Scientist: The target is a DUF4431 domain-containing protein: MYRWLLAGLLGLTFTLSASAATYRYGTPVSVTGTLGSRQGVDCCNMGKEEVVEFPAIILDHPINTIPADRQDEEGPVNGVLIMQLVMGNDSQWKFYKNNQGHRARLTCSMFVAQTGHHLTQVLCNVDSMKKASPKDTFR

The starting design is a 90-residue minibinder: MRYVMRYAESGSDADLERAAEELAEILRGRVTVAEARKYLRIARRYGLIPDDPEEFLNDFLYLVAKKLGVRGEERVRLFREVYRELARRD

Predicted structure:
Amino acid sequence: MYRWLLAGLLGLTFTLSASAATYRYGTPVSVTGTLGSRQGVDCCNMGKEEVVEFPAIILDHPINTIPADRQDEEGPVNGVLIMQLVMGNDSQWKFYKNNQGHRARLTCSMFVAQTGHHLTQVLCNVDSMKKASPKDTFR
Amino acid sequence: MRYVMRYAESGSDADLERAAEELAEILRGRVTVAEARKYLRIARRYGLIPDDPEEFLNDFLYLVAKKLGVRGEERVRLFREVYRELARRD
Repeated sequence: MYRWLLAGLLGLTFTLSASAATYRYGTPVSVTGTLGSRQGVDCCNMGKEEVVEFPAIILDHPINTIPADRQDEEGPVNGVLIMQLVMGNDSQWKFYKNNQGHRARLTCSMFVAQTGHHLTQVLCNVDSMKKASPKDTFR
Repeated sequence: MRYVMRYAESGSDADLERAAEELAEILRGRVTVAEARKYLRIARRYGLIPDDPEEFLNDFLYLVAKKLGVRGEERVRLFREVYRELARRD
């Protein structure tokens, strides 16, 4: 009955396609990546620019972002790989500083850059941060 | 920037409309009420309206300058002009 053996083996090869995850703005979602600072141009103090370092997550995989609903005028962004972090408190800042260069799992409410203080196209408004676990290696 | 600060606290649609009209009036011909409303709604949703009205105006003027393609010294002059106009009204 060797003809029956072929049906089981072929099913394994079609499910490994990794397409970029798509997330709506403003909804807390979980992302995984490496924490690290980047340089950018901050504006404005009375119209003047300044070179700054900003906290960021470099995602394990690019993601896509789309409007939260029909009334959300934030446009879609494809291939998001890096997000500036907006910290809500000193505890999150302390975690960030202690974990630069390391993988982390964040819960983000994402949004499109709104001000000259926003140095990436899409930002992570941080709800929570923790170290990445072995399970996070597949995200 | 009374209505912007009120909207930041209340989140009401009435205060949003008043705040959007306030910003559009301050920046006459540079931004519409609809554009100001869009910014205010998004900014409040993400907690981006600072307690200091002057800091908020700095952030908003960056967006206006970007829309108008105004950079460098011309942007500094735009900021100065708007702040001067605001001081005259108060």

Where do they meet?

Colleague: Mainly at two target loops. Binder helix 5 lies against the target's C43–E49 loop, helix 3 meets its Q114–H118 loop along with F111 and an acidic patch around E74, and helix 4 spans both loops. Nothing here is measured: all structures and effects on binding are computed predictions.

Scientist: What does the binder substitution R80A do?

Colleague: The predicted effect is positive, making this the running best. Neither arginine nor alanine at this helix 5 position keeps contact with the target. Elsewhere, binder R45 trades its salt bridge to target E74 for one to D69, and binder Y46 gains packing against target Y25, while hydrogen bonds to target E74 and M46 disappear. Any benefit seems indirect.

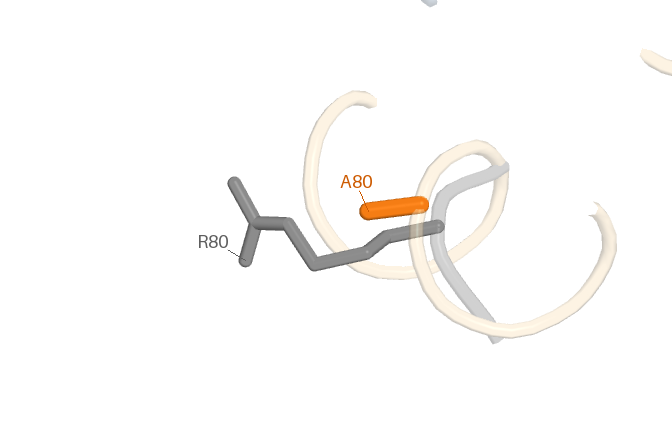
R80A, with no target residue near enough to draw; close-ups show old side chains in gray, new ones in orange and target residues in blue. Throughout, dashed lines are the polar contacts of just the one model drawn; some don't hold up in repeat predictions, and the text doesn't count them.

Scientist: With A80 in place, what about Y46F?

Colleague: It is a far poorer predicted binder. In helix 3, the tyrosine rests against target Y25 and F111 and hydrogen-bonds to D72. Phenylalanine keeps the ring but lacks the hydroxyl, and no reliable bound arrangement emerges. That suggests the hydroxyl matters beside the acidic patch, and the tyrosine stays.

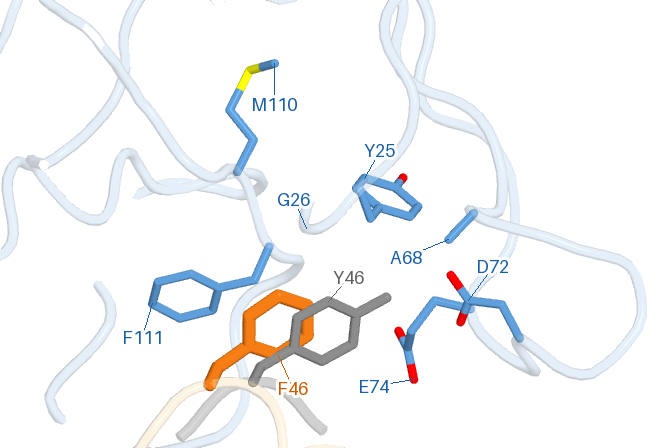
Y46F with target residues including Y25, D72, E74 and F111.

Scientist: And E55S+N58D, in helix 4?

Colleague: The modelled interaction gets stronger, and both join the running best. E55 has no lasting target contact, whereas S55 grazes target H117. D58 keeps the asparagine's light touch on target C44 and M46 and also brushes N45 and H117. Binder Y46 gains packing against target Q114 and a backbone hydrogen bond to H118, and binder L48 reaches target V86, while binder K38 and R45 lose contacts with the acidic patch. The binder may settle differently, but neither substitution can be credited alone.

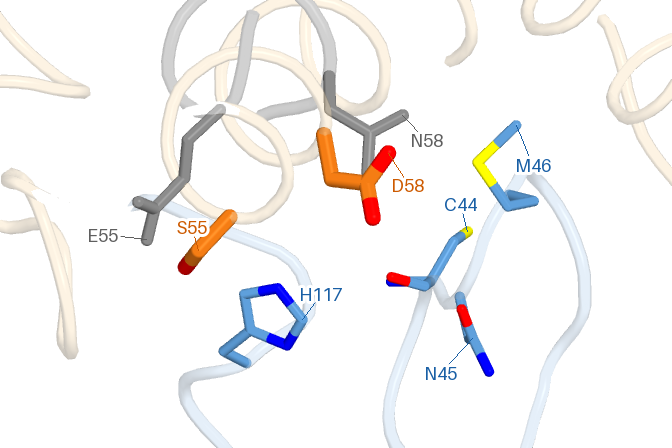
E55S+N58D with target C44, N45, M46 and H117.

Scientist: How does V76I fare in helix 5?

Colleague: Predicted binding is essentially unchanged, so this step is not kept. Valine and isoleucine both lie against target G47 and K48, and the extra carbon finds no new partner.

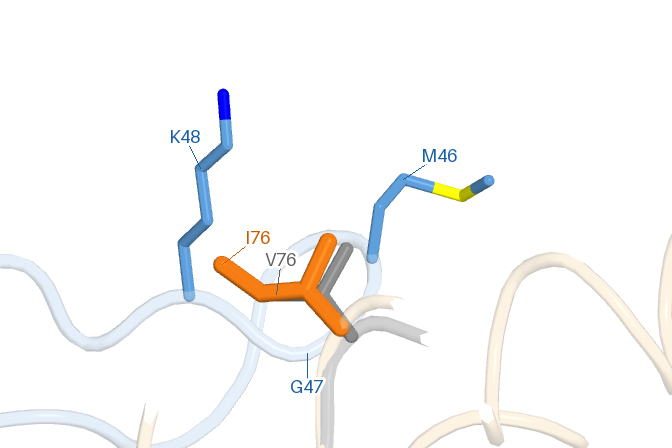
V76I with target M46, G47 and K48.

Scientist: What about F56L+V76I?

Colleague: That pair gives a better predicted binder and becomes the running best. I76 again covers target G47 and K48, and neither residue at binder position 56, in helix 4, steadily touches the target. Binder L48 loses its contact with target H118. Since V76I alone is neutral, F56L probably contributes, by itself or together with I76, perhaps through packing within the binder. The interface contacts don't explain the gain.

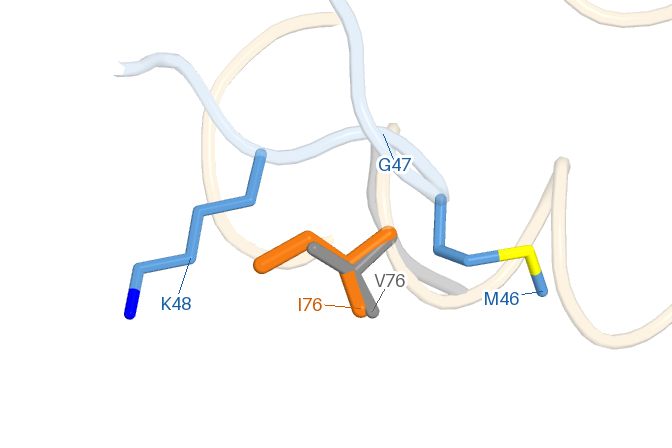
V76I, from F56L+V76I, with target M46, G47 and K48.

Scientist: What happens with F79L?

Colleague: The modelled interaction gets much weaker, so F79 remains. Its ring extends from helix 5 over target C44, M46 and G47, while the leucine variant cannot be placed with confidence. Leucine is also hydrophobic, so the broad, flat shape of the ring probably matters against this loop.

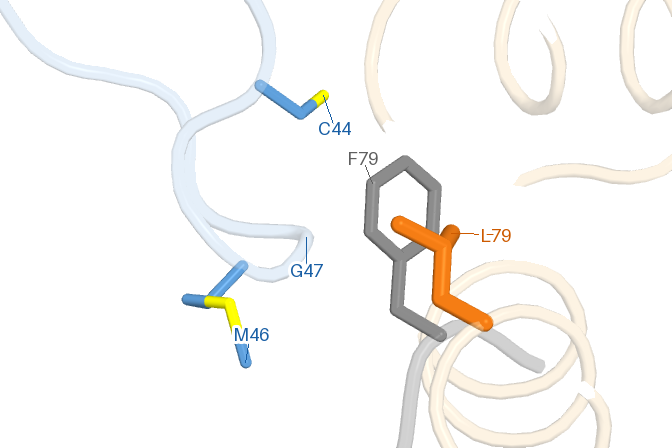
F79L with target C44, M46 and G47.

Scientist: And Y3R+L48A?

Colleague: The predicted effect is negative, and the pair is dropped. Binder position 3, in helix 1, has no stable target contact either way. The binder's loop residue L48 nestles against target V86 and H117, but alanine reaches only H117. Lost hydrophobic contact is a plausible cause, despite added packing elsewhere, though Y3R could also contribute.

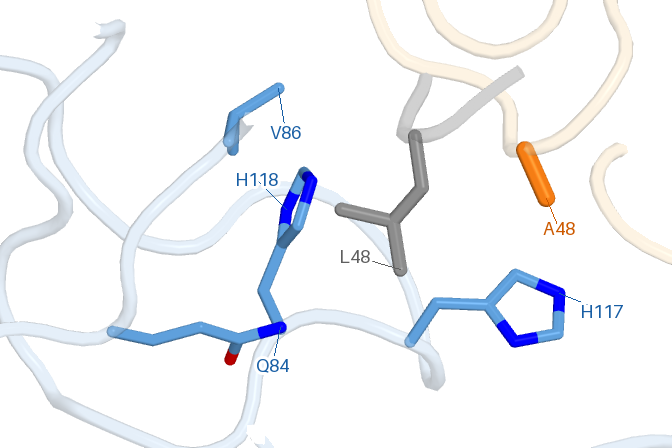
L48A with target Q84, V86, H117 and H118.

Scientist: How about L48M+F79T?

Colleague: This is a much poorer predicted binder than the running best, which stands. Methionine keeps target H117 but misses V86, and threonine keeps target M46 and G47 but misses C44. Packing thins on both sides of the site, and either loss could matter.

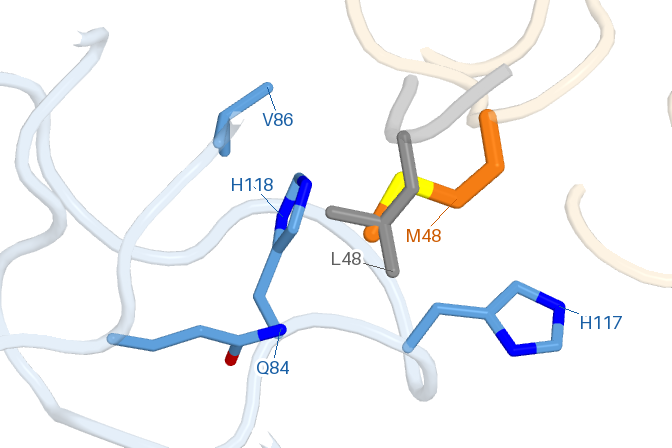
L48M with target Q84, V86, H117 and H118.

Scientist: What does L48H+R75E do?

Colleague: Its predicted effect is strongly negative, and neither is kept. R75, in helix 5, lies along target C43, C44 and G47, hydrogen-bonds to the G47 backbone and forms a salt bridge with E49. Glutamate would put like charges together there, while histidine would bring a more polar group toward target V86. Both explanations are inferences, as the variant has no dependable placement.

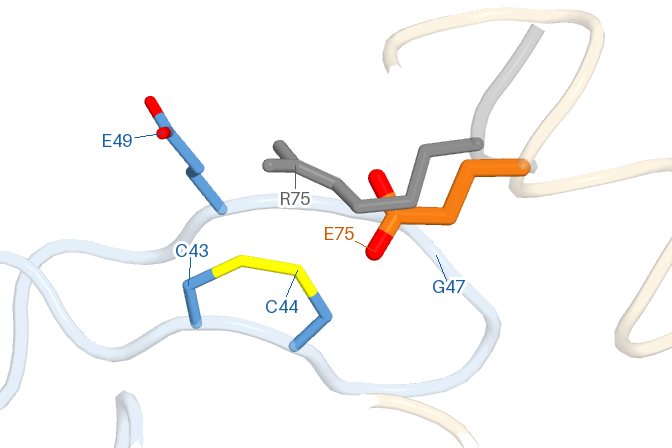
R75E with target C43, C44, G47 and E49.

Scientist: And I42V+F79A?

Colleague: The modelled interaction weakens sharply, leaving the running best unchanged. In helix 3, valine preserves the isoleucine's contact with target Q114. Alanine at binder position 79 retains only target M46, giving up C44 and G47. Binder L48 regains target H118, but the missing ring probably outweighs that, although this step doesn't separate the substitutions.

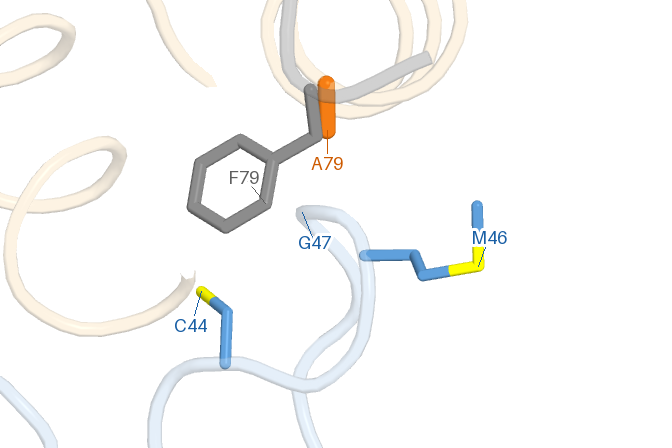
F79A with target C44, M46 and G47.

Scientist: What about L48T by itself?

Colleague: It makes a poorer predicted binder, so leucine stays. Threonine loses target V86 and only skims H117, although binder Y46 adds packing against target H118. With the substitution isolated, this supports a need for a longer nonpolar side chain that reaches the target's V86 strand.

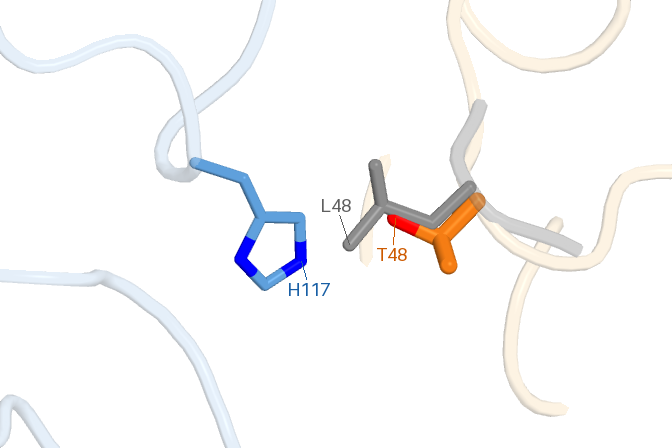
L48T with target H117, the old binder overlaid on the new pose.

Scientist: How does L48Q+Y62E fare?

Colleague: The predicted effect is very negative, and the pair is set aside. Glutamine touches target H117 but not V86. In helix 4, Y62 spans target C43, T115 and G116. Glutamate keeps C43 and G116, adds C44 and a hydrogen bond to the G116 backbone, and loses T115. The new polar contact apparently cannot make up for removing the leucine and the aromatic ring.

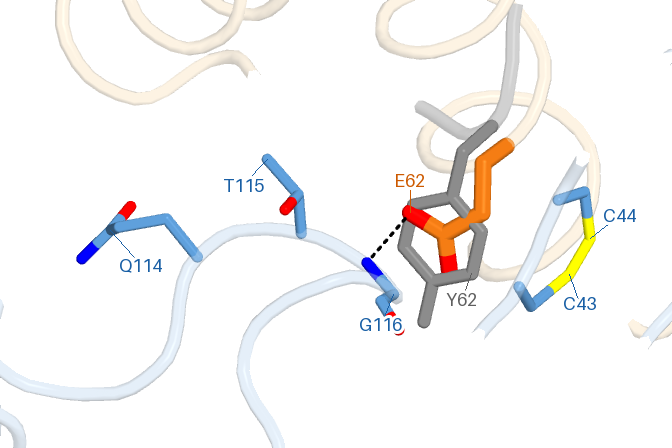
Y62E with target C43, C44, Q114, T115 and G116.

Scientist: And L63N+F79V?

Colleague: The modelled interaction is far weaker, so neither carries forward. In helix 4, L63 only brushes target Q114, whereas asparagine hydrogen-bonds to its backbone. Valine, however, holds none of the phenylalanine's target contacts. Among other shifts, binder K38 gains a salt bridge to target E73, while binder L48 and D59 lose packing against target V86 and T115, respectively. Losing the ring is a likely cause, though L63N may share the blame.

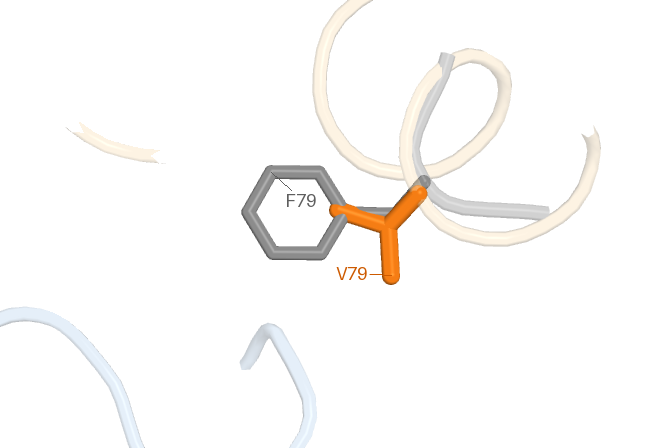
F79V, the old binder overlaid on the new pose, with no target residue near enough to draw.

Scientist: What happens with R75E+Y83I?

Colleague: The result is a far poorer predicted binder, and it is discarded. The arginine that pairs with target E49 goes, as does the helix 5 tyrosine resting on target M46, and no convincing complex is predicted. Charge repulsion would fit both steps containing R75E, but neither isolates it.

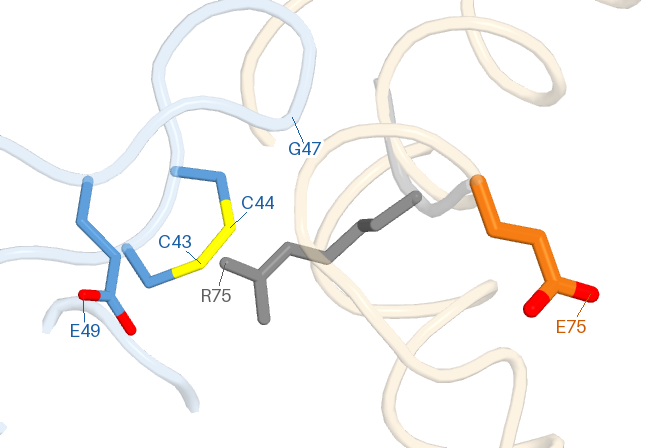
R75E with target C43, C44, G47 and E49, the variant overlaid on the earlier design's pose.

Scientist: What about I42Y+D59L?

Colleague: A large negative effect is predicted, so the running best holds. D59, in helix 4, hydrogen-bonds to target T115 and H117, which a leucine side chain cannot do. Tyrosine may also be too bulky where I42 meets target Q114. The variant's position on the target is too uncertain to tell these apart.

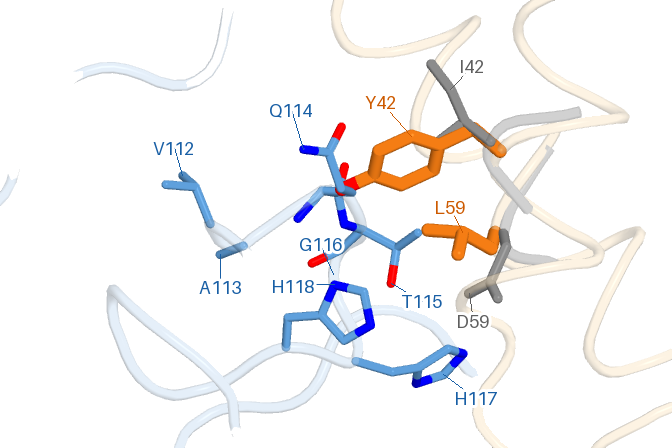
I42Y+D59L with target V112 through H118, the variant overlaid on the earlier design's pose.

Scientist: And D58S+Y62K?

Colleague: The modelled interaction gets much weaker, and both are left out. Binder D58 makes only glancing contacts, whereas Y62 bridges the target's loops through C43, T115 and G116. Replacing that ring with a flexible, charged lysine seems the likelier problem, but there is no trustworthy bound structure to show it.

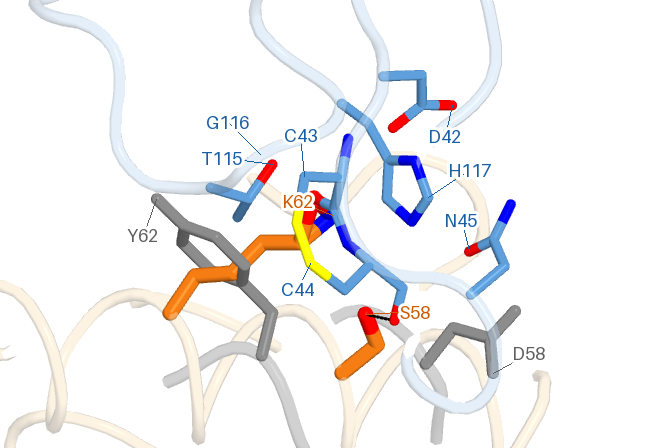
D58S+Y62K with target residues including C43, C44, T115, G116 and H117.

Scientist: Which design comes out best overall?

Colleague: The one carrying E55S+F56L+N58D+V76I+R80A, a far better predicted binder than the start, with a confidently modelled interface: MRYVMRYAESGSDADLERAAEELAEILRGRVTVAEARKYLRIARRYGLIPDDPESLLDDFLYLVAKKLGVRGEERIRLFAEVYRELARRD

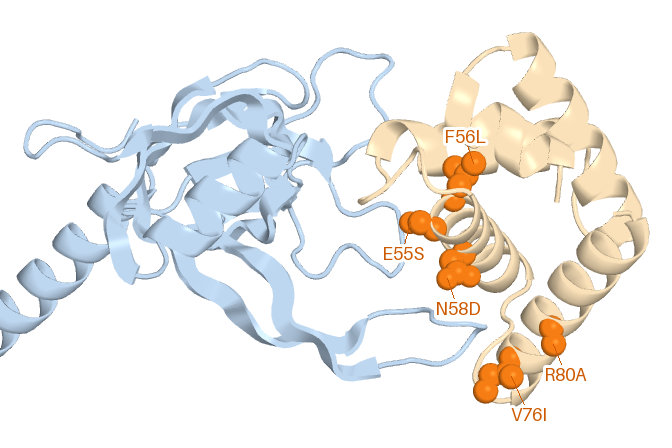
The final complex, with the target in pale blue, the binder in pale orange and side chains that differ from the start as orange spheres.

Scientist: So what does this target want from a binder?

Colleague: At the target's C43–E49 loop, the predictions favor a binder with an aromatic F79, a positive R75 paired with target E49, and packing from I76 and Y83. Around the target's Q114–H118 loop, they favor binder I42 against target Q114, a hydrogen-bonding aspartate at 59, tyrosine at 46, and leucine at 48 reaching target V86. Binder Y62 links the two loops with its ring. The evidence is most direct for binder positions 46, 48 and 79, where single substitutions weaken predicted binding.

The predictions disfavor shrinking those side chains and, less certainly, reversing the charge at binder position 75, putting a charge at 62 or making 59 nonpolar. The predicted gains come from substitutions at the edge of the interface or away from it, with the main contact residues left in place.